Scientist: How does this starting nanobody sit on its target, troponin C-akin-1 protein-like isoform X2 from Hydractinia symbiolongicarpus?

Target sequence, possibly a single domain: MVRIFVYGTLKQGFPNFHFMHNPKNGVAKFVCNAVTVKKFPLVVASTAKIPFILNQEGIGERVCGEIFEVDEQMQNCLDNVERVGTFYDVKRLEVISEFDQLEVCPTYVLNEFHDHLLKLPMLRSYSGRWVEMFVPRNERLHITLEDLIKEVKKV

Starting design: QVQLVESGGGLVQAGGSLRLSCAASGRTGGIRASGWFRQAPGKEREFVAVVYLRNGIIDYAHSVKGRFTISRDNAKNTVYLQMNSLKPEDTAVYYCAVTARVGPLEYPKYWGQGTQVTVSS

In silico complex, binder last:
Amino acid sequence: MVRIFVYGTLKQGFPNFHFMHNPKNGVAKFVCNAVTVKKFPLVVASTAKIPFILNQEGIGERVCGEIFEVDEQMQNCLDNVERVGTFYDVKRLEVISEFDQLEVCPTYVLNEFHDHLLKLPMLRSYSGRWVEMFVPRNERLHITLEDLIKEVKKV
Amino acid sequence: QVQLVESGGGLVQAGGSLRLSCAASGRTGGIRASGWFRQAPGKEREFVAVVYLRNGIIDYAHSVKGRFTISRDNAKNTVYLQMNSLKPEDTAVYYCAVTARVGPLEYPKYWGQGTQVTVSS
């Protein structure tokens, strides 16, 4: 079992949480709320309005999120869903749990991103209207992975 | 479950304008995105424009940006494509398309039968 930190659509009750509680994907259990030790930009970007932590420490806010405990099957599923290596990258971030425990958790981030993303509003927490703006993958009439990569990652 | 009927196609001279309409009927309450695609003879169908109902985001193919405008009348379940400054290269059959929710994770795409647009030089 591995503890991961999620800050976006995978959070409880959020648009992609269904991957987390589908037993065919493996086991995922909510542990607690947490916040990053360091500041990172959390932005909502692209035509699909996807939340991203940008891997540029020291800018933005200490990002709020949730710790889940996942088995290897679930971790592999989520890595595939997040297209690790192509779209997101995994970075081990230090987080402080709501129980004042320091943990180092794998987190999905953008390592190489367009500079214009740094001009977007930087959030402490992904919630509210930002979540309402998200276009789930299955609702997208046109948007491809290639389109998303061109919109947010450095070419 | 969702039926789409395009109208407004025809013959127009280069530089002219046309307005396409796509009326949706049937189980329209599940529609999440409405858009236009086109297919010229011997070519693959290509994206033209889309509007996402959840958040109102609009997107266009680069080749039509600034010349075409997509809009939607929610009360009539109708999506429009205003095509201005038409070029011979815009000649194609134009198809209306939607994504519509029919179940928790089921969002099939529905297509109209198309309307011909011909732009003469």

Colleague: It gathers around a target loop. With each chain numbered sequentially, binder residues F37, V50, A97, T99 and K109 surround target L141, while framework F47 meets target H142. In CDR2, Y52 lies against target V135, R140 and I143 and hydrogen-bonds to the L141 backbone. The binder's R32 and R54 form salt bridges with target E139. These structures, and every change in binding, are a model's predictions rather than measurements.

Scientist: What happens with Y52I, V98L and Y107E?

Colleague: Predicted binding is much weaker, and the mutant has no reliable pose. Isoleucine cannot make Y52's side-chain hydrogen bond, and glutamate replaces a ring resting on target N138 and E139, possibly bringing like charges together. Binder V98 only grazes target L141 to begin with.

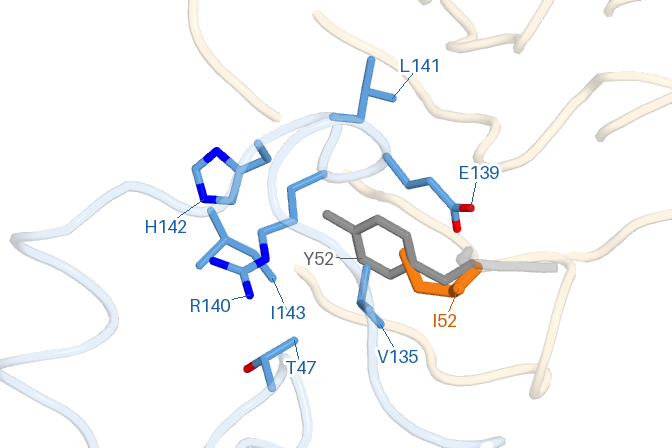
Y52I laid onto the earlier pose near target V135, R140 and L141, with the old side chain gray, the new one orange and target residues blue. Only one of the repeated predictions is pictured each time, with dashes for its possible hydrogen bonds; only those that persist from model to model count as bonds in the text.

Scientist: How about I57W with K109L?

Colleague: That pair underperforms badly in silico, with no dependable placement. In the starting design, I57 touches target K49, and K109 hydrogen-bonds to the backbone of target L141. Tryptophan may be too bulky, and leucine's side chain cannot donate that bond.

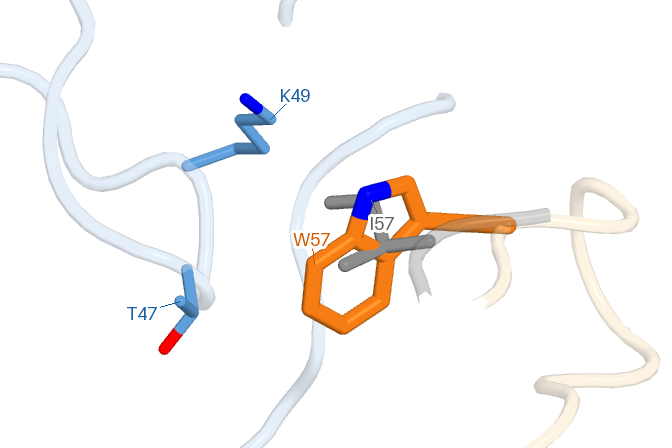
I57W beside target T47 and K49.

Scientist: And D59L with T99K?

Colleague: Predicted binding is improved, making this mutant the current lead. Where D59 only skims target T47 and H142, leucine rests against H142. In CDR3, K99 keeps threonine's contacts with target E139 and L141, adds R140, and hydrogen-bonds to the backbone of N138 instead of E139. Lysine's long stem and polar tip plausibly suit this stretch, though either substitution could be responsible. Elsewhere, binder A33 reaches target L141, and binder Y52 gains a bond to the target's H142 backbone while leaving I143.

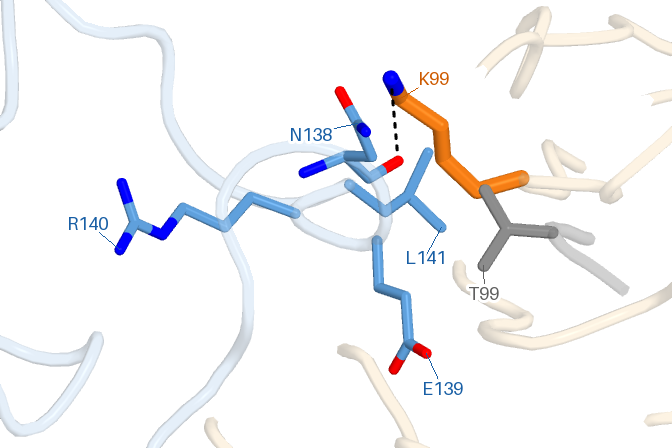
T99K with target N138, E139, R140 and L141.

Scientist: From that lead, what do Y52H and R54M do?

Colleague: They are predicted to be very harmful, leaving the pose uncertain. Histidine may be too short to reproduce Y52's hydrogen bonds to target L141 and H142. Methionine could perhaps lie against target P136 as R54 does, but it has no charge to pair with target E139.

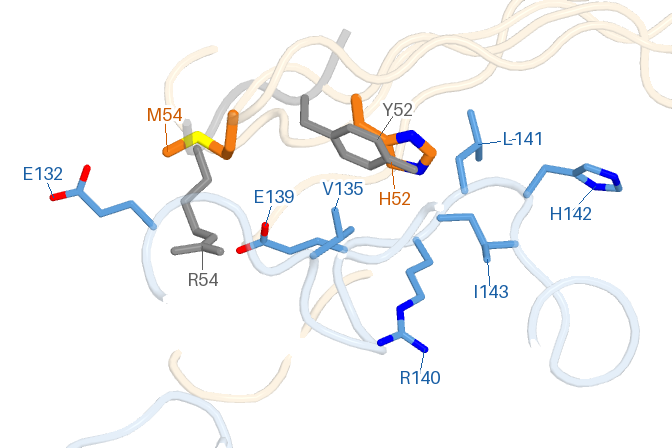
Y52H and R54M near target V135, E139, L141 and H142.

Scientist: What about K99L and L105G?

Colleague: Predicted binding is sharply reduced, and no trustworthy arrangement emerges. Leucine lacks the amino group that lets lysine donate hydrogen bonds, so the link to the target's N138 backbone is probably lost. Binder L105 hardly meets that residue, but glycine might loosen CDR3.

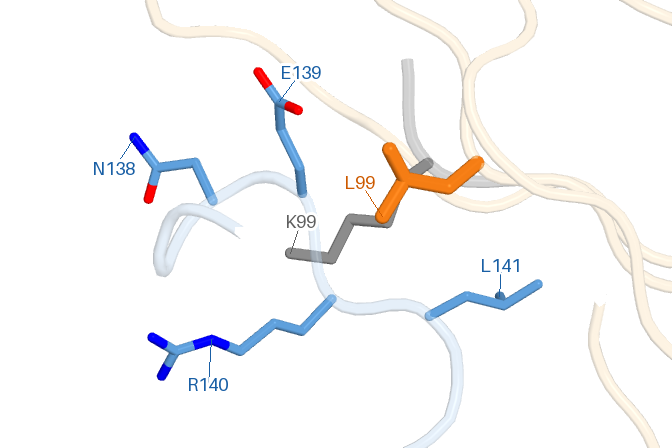
K99L alongside target N138 through L141.

Scientist: How does V50Y with N55Y fare?

Colleague: It greatly underperforms the lead in silico, without a settled pose. Binder V50 fits against target L141 and H142, and binder N55 hydrogen-bonds to the backbone of target E132. A tyrosine ring could crowd either site.

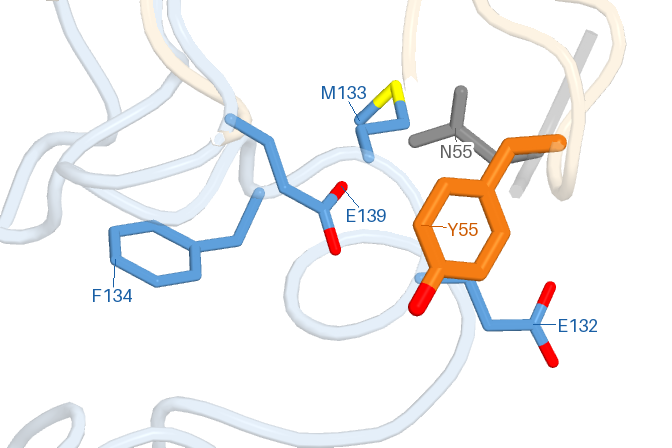
N55Y overlaid on the earlier pose near target E132, M133 and F134.

Scientist: Suppose N55Y comes with Y107R and K109F instead?

Colleague: Predicted binding is far weaker here too, and the placement is unresolved. Besides altering the binder's link to target E132, this swaps the ring lying on target N138 and E139 for a flexible cation, and the lysine beside target L141 for a rigid ring. N55Y is a shared suspect, but it is not isolated.

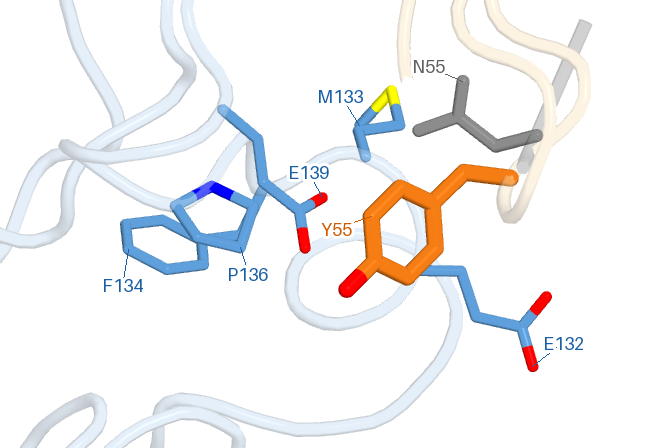
N55Y with target E132, M133 and P136.

Scientist: What comes of R54D and I57L?

Colleague: The pair is predicted to be severely harmful, with no credible pose. Aspartate reverses the charge that pairs with target E139, so repulsion is a reasonable explanation. Leucine keeps the hydrophobic character of I57, which touches target M133, although its branching differs.

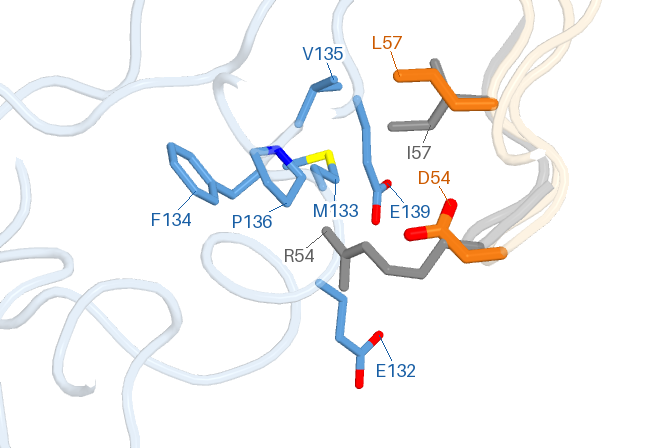
R54D and I57L superimposed on the earlier pose near target M133, P136 and E139.

Scientist: And V50T, Y52H and L59F together?

Colleague: Predicted binding is greatly reduced, though there is a pose to inspect. Binder T50 adds a hydrogen bond to target H142, and F59 spans target T47 and H142. However, H52 bonds to target E139 and gives up tyrosine's contacts with V135, R140, L141 and H142. Binder K99 also comes away from target R140 and L141. The additions apparently cannot offset that looser hold on the loop.

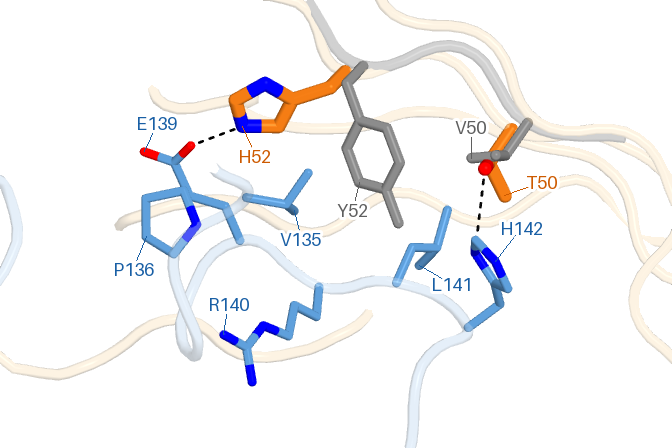
Y52H and V50T among target E139, R140, L141 and H142.

Scientist: What is the result for Y52N with L105T?

Colleague: This mutant underperforms by a wide margin in silico and cannot be placed reliably. Asparagine can form hydrogen bonds, but lacks tyrosine's reach and its broad face against target V135, R140 and H142. Since binder L105 only brushes target N138, position 52 is the likelier cause.

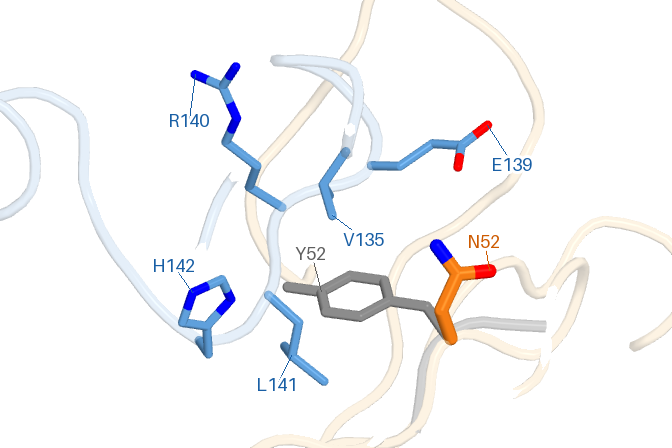
Y52N laid onto the earlier pose beside target V135, R140 and H142.

Scientist: How about S34K, L59F and L105Q?

Colleague: Predicted binding is weaker. Before and after, binder positions 34 and 105 scarcely reach target L141 and N138, respectively. Phenylalanine keeps leucine's contact with target H142 and adds T47, while binder K99 trades packing against target R140 for a bond to its backbone. These contacts do not clearly explain the decline.

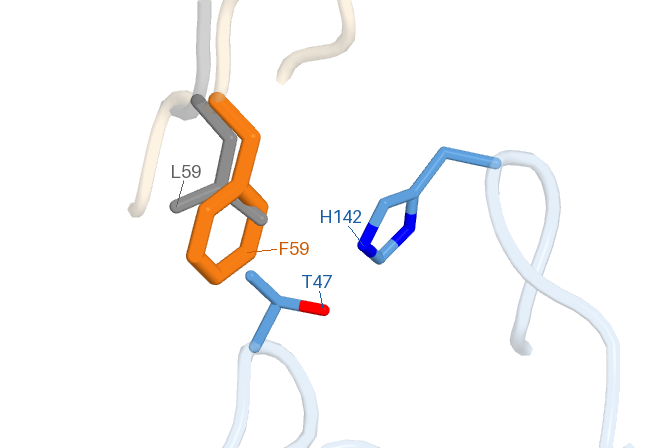
L59F next to target T47 and H142.

Scientist: What if I57T accompanies L59D, restoring the original aspartate?

Colleague: That is predicted to be strongly harmful. Threonine loses isoleucine's contact with target M133 and only grazes T47. Aspartate touches target T47 and hydrogen-bonds to H142, replacing leucine's packing there. Losing nonpolar contact while partly burying a charge may cost more than the new bond returns.

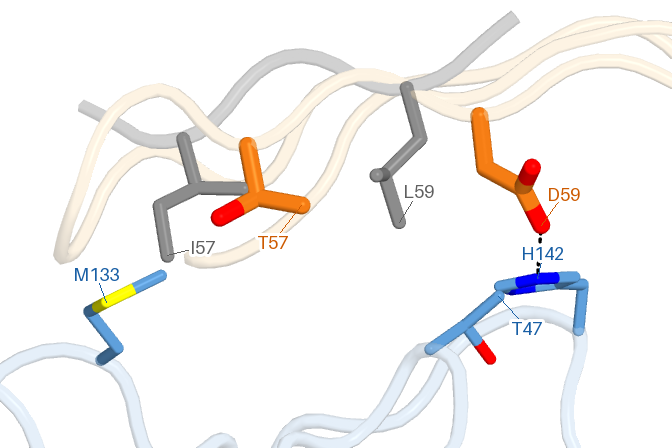
L59D and I57T with target T47, M133 and H142.

Scientist: And R54Y with I57F?

Colleague: Predicted binding is much reduced, with no convincing pose. Tyrosine might cover target P136, but cannot replace arginine's salt bridge to target E139. Phenylalanine may also fit poorly where isoleucine meets target M133.

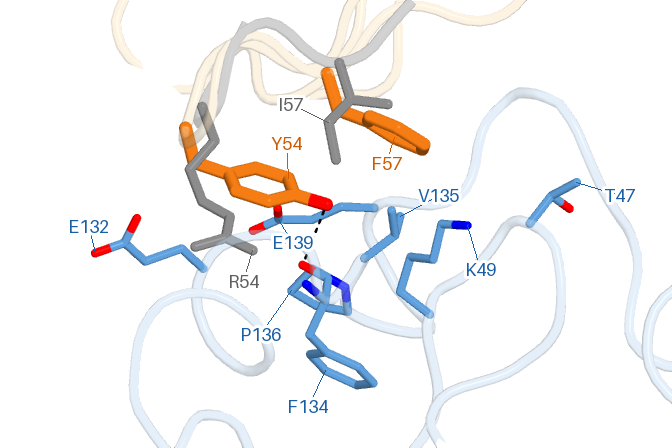
R54Y and I57F near target T47, K49, P136 and E139.

Scientist: What do I57V, L59N and Y107T give?

Colleague: This mutant outperforms the current lead in silico and takes its place. Binder position 57 shifts from target M133 to T47, and N59 hydrogen-bonds to that threonine instead of resting on target H142. In CDR3, T107 stays against target E139 and forms a hydrogen bond with N138. Binder Y52 and N55 also engage target T47, although V50 and Y52 lose their packing against target H142. Compact, uncharged side chains may let the binder settle toward target T47, but the three substitutions cannot be credited separately.

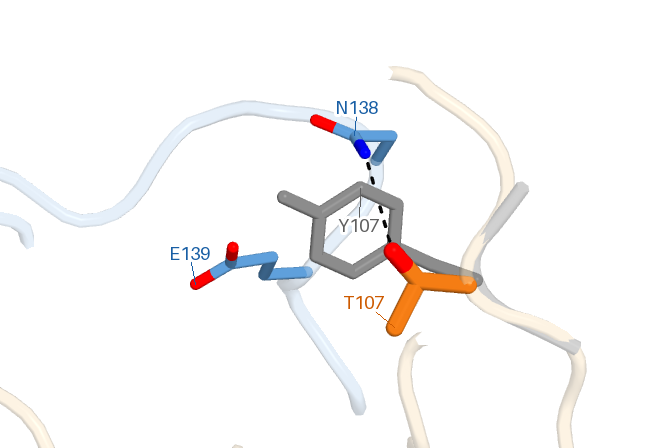
Y107T beside target N138 and E139, with the old binder laid onto the new pose.

Scientist: On that background, what about Y52D and R54M?

Colleague: Predicted binding is far weaker, and the pose is indeterminate. Aspartate removes the ring touching target T47, V135, R140 and I143, and probably cannot reach the backbone of L141 and H142. Methionine removes the positive charge facing target E139.

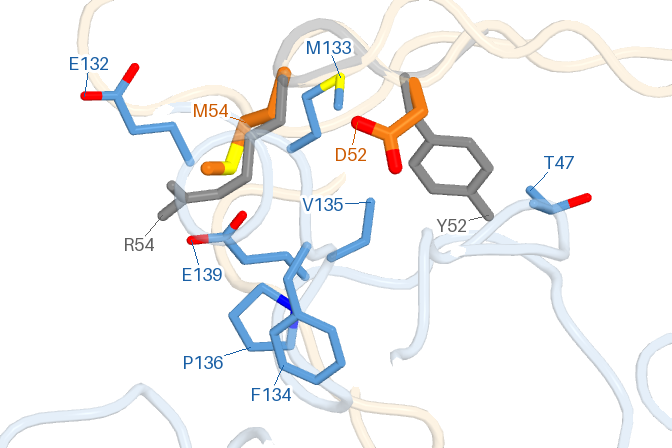
Y52D and R54M overlaid on the earlier pose near target T47, V135, P136 and E139.

Scientist: Which design is best overall?

Colleague: The one carrying I57V, D59N, T99K and Y107T relative to the start. Its predicted binding is much stronger than the starting design's, and its interface is modelled with confidence.

Its sequence is: QVQLVESGGGLVQAGGSLRLSCAASGRTGGIRASGWFRQAPGKEREFVAVVYLRNGVINYAHSVKGRFTISRDNAKNTVYLQMNSLKPEDTAVYYCAVKARVGPLETPKYWGQGTQVTVSS

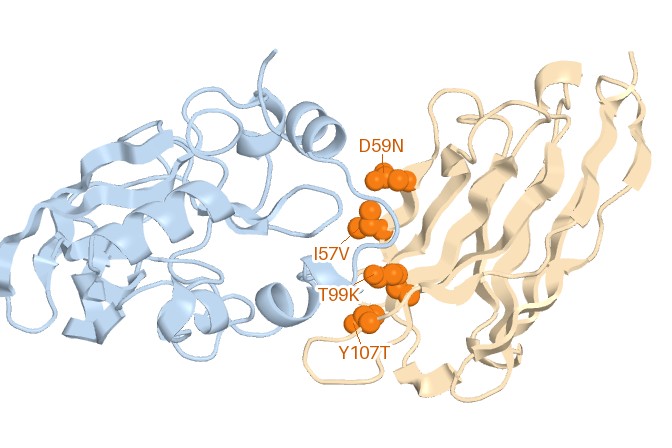
The whole final complex, with the target pale blue, the binder pale orange and side chains that differ from the start as orange spheres.

Scientist: So what does this target want from a binder?

Colleague: The predictions favor enclosing target L141 with the binder's A33, F37 and V50 and the lysines at 99 and 109, with F47 against target H142. They favor tyrosine at binder position 52, combining a broad ring with hydrogen bonds to the loop's backbone, and arginines at 32 and 54 facing target E139. Around that core, they favor hydrogen bonds from binder K99 and T107 to target N138, and compact V57 and neutral, polar N59 against target T47. Leucine at 59 also appears in an improved design.

Every mutant replacing binder Y52 or R54 does far worse in silico, so those look most worth preserving. The predictions also discourage aromatic rings at binder positions 50, 55, 57 and 59, a charge at 107, and hydrophobic replacements for K99 or K109. Because the substitutions always come in groups, each of these preferences remains an inference.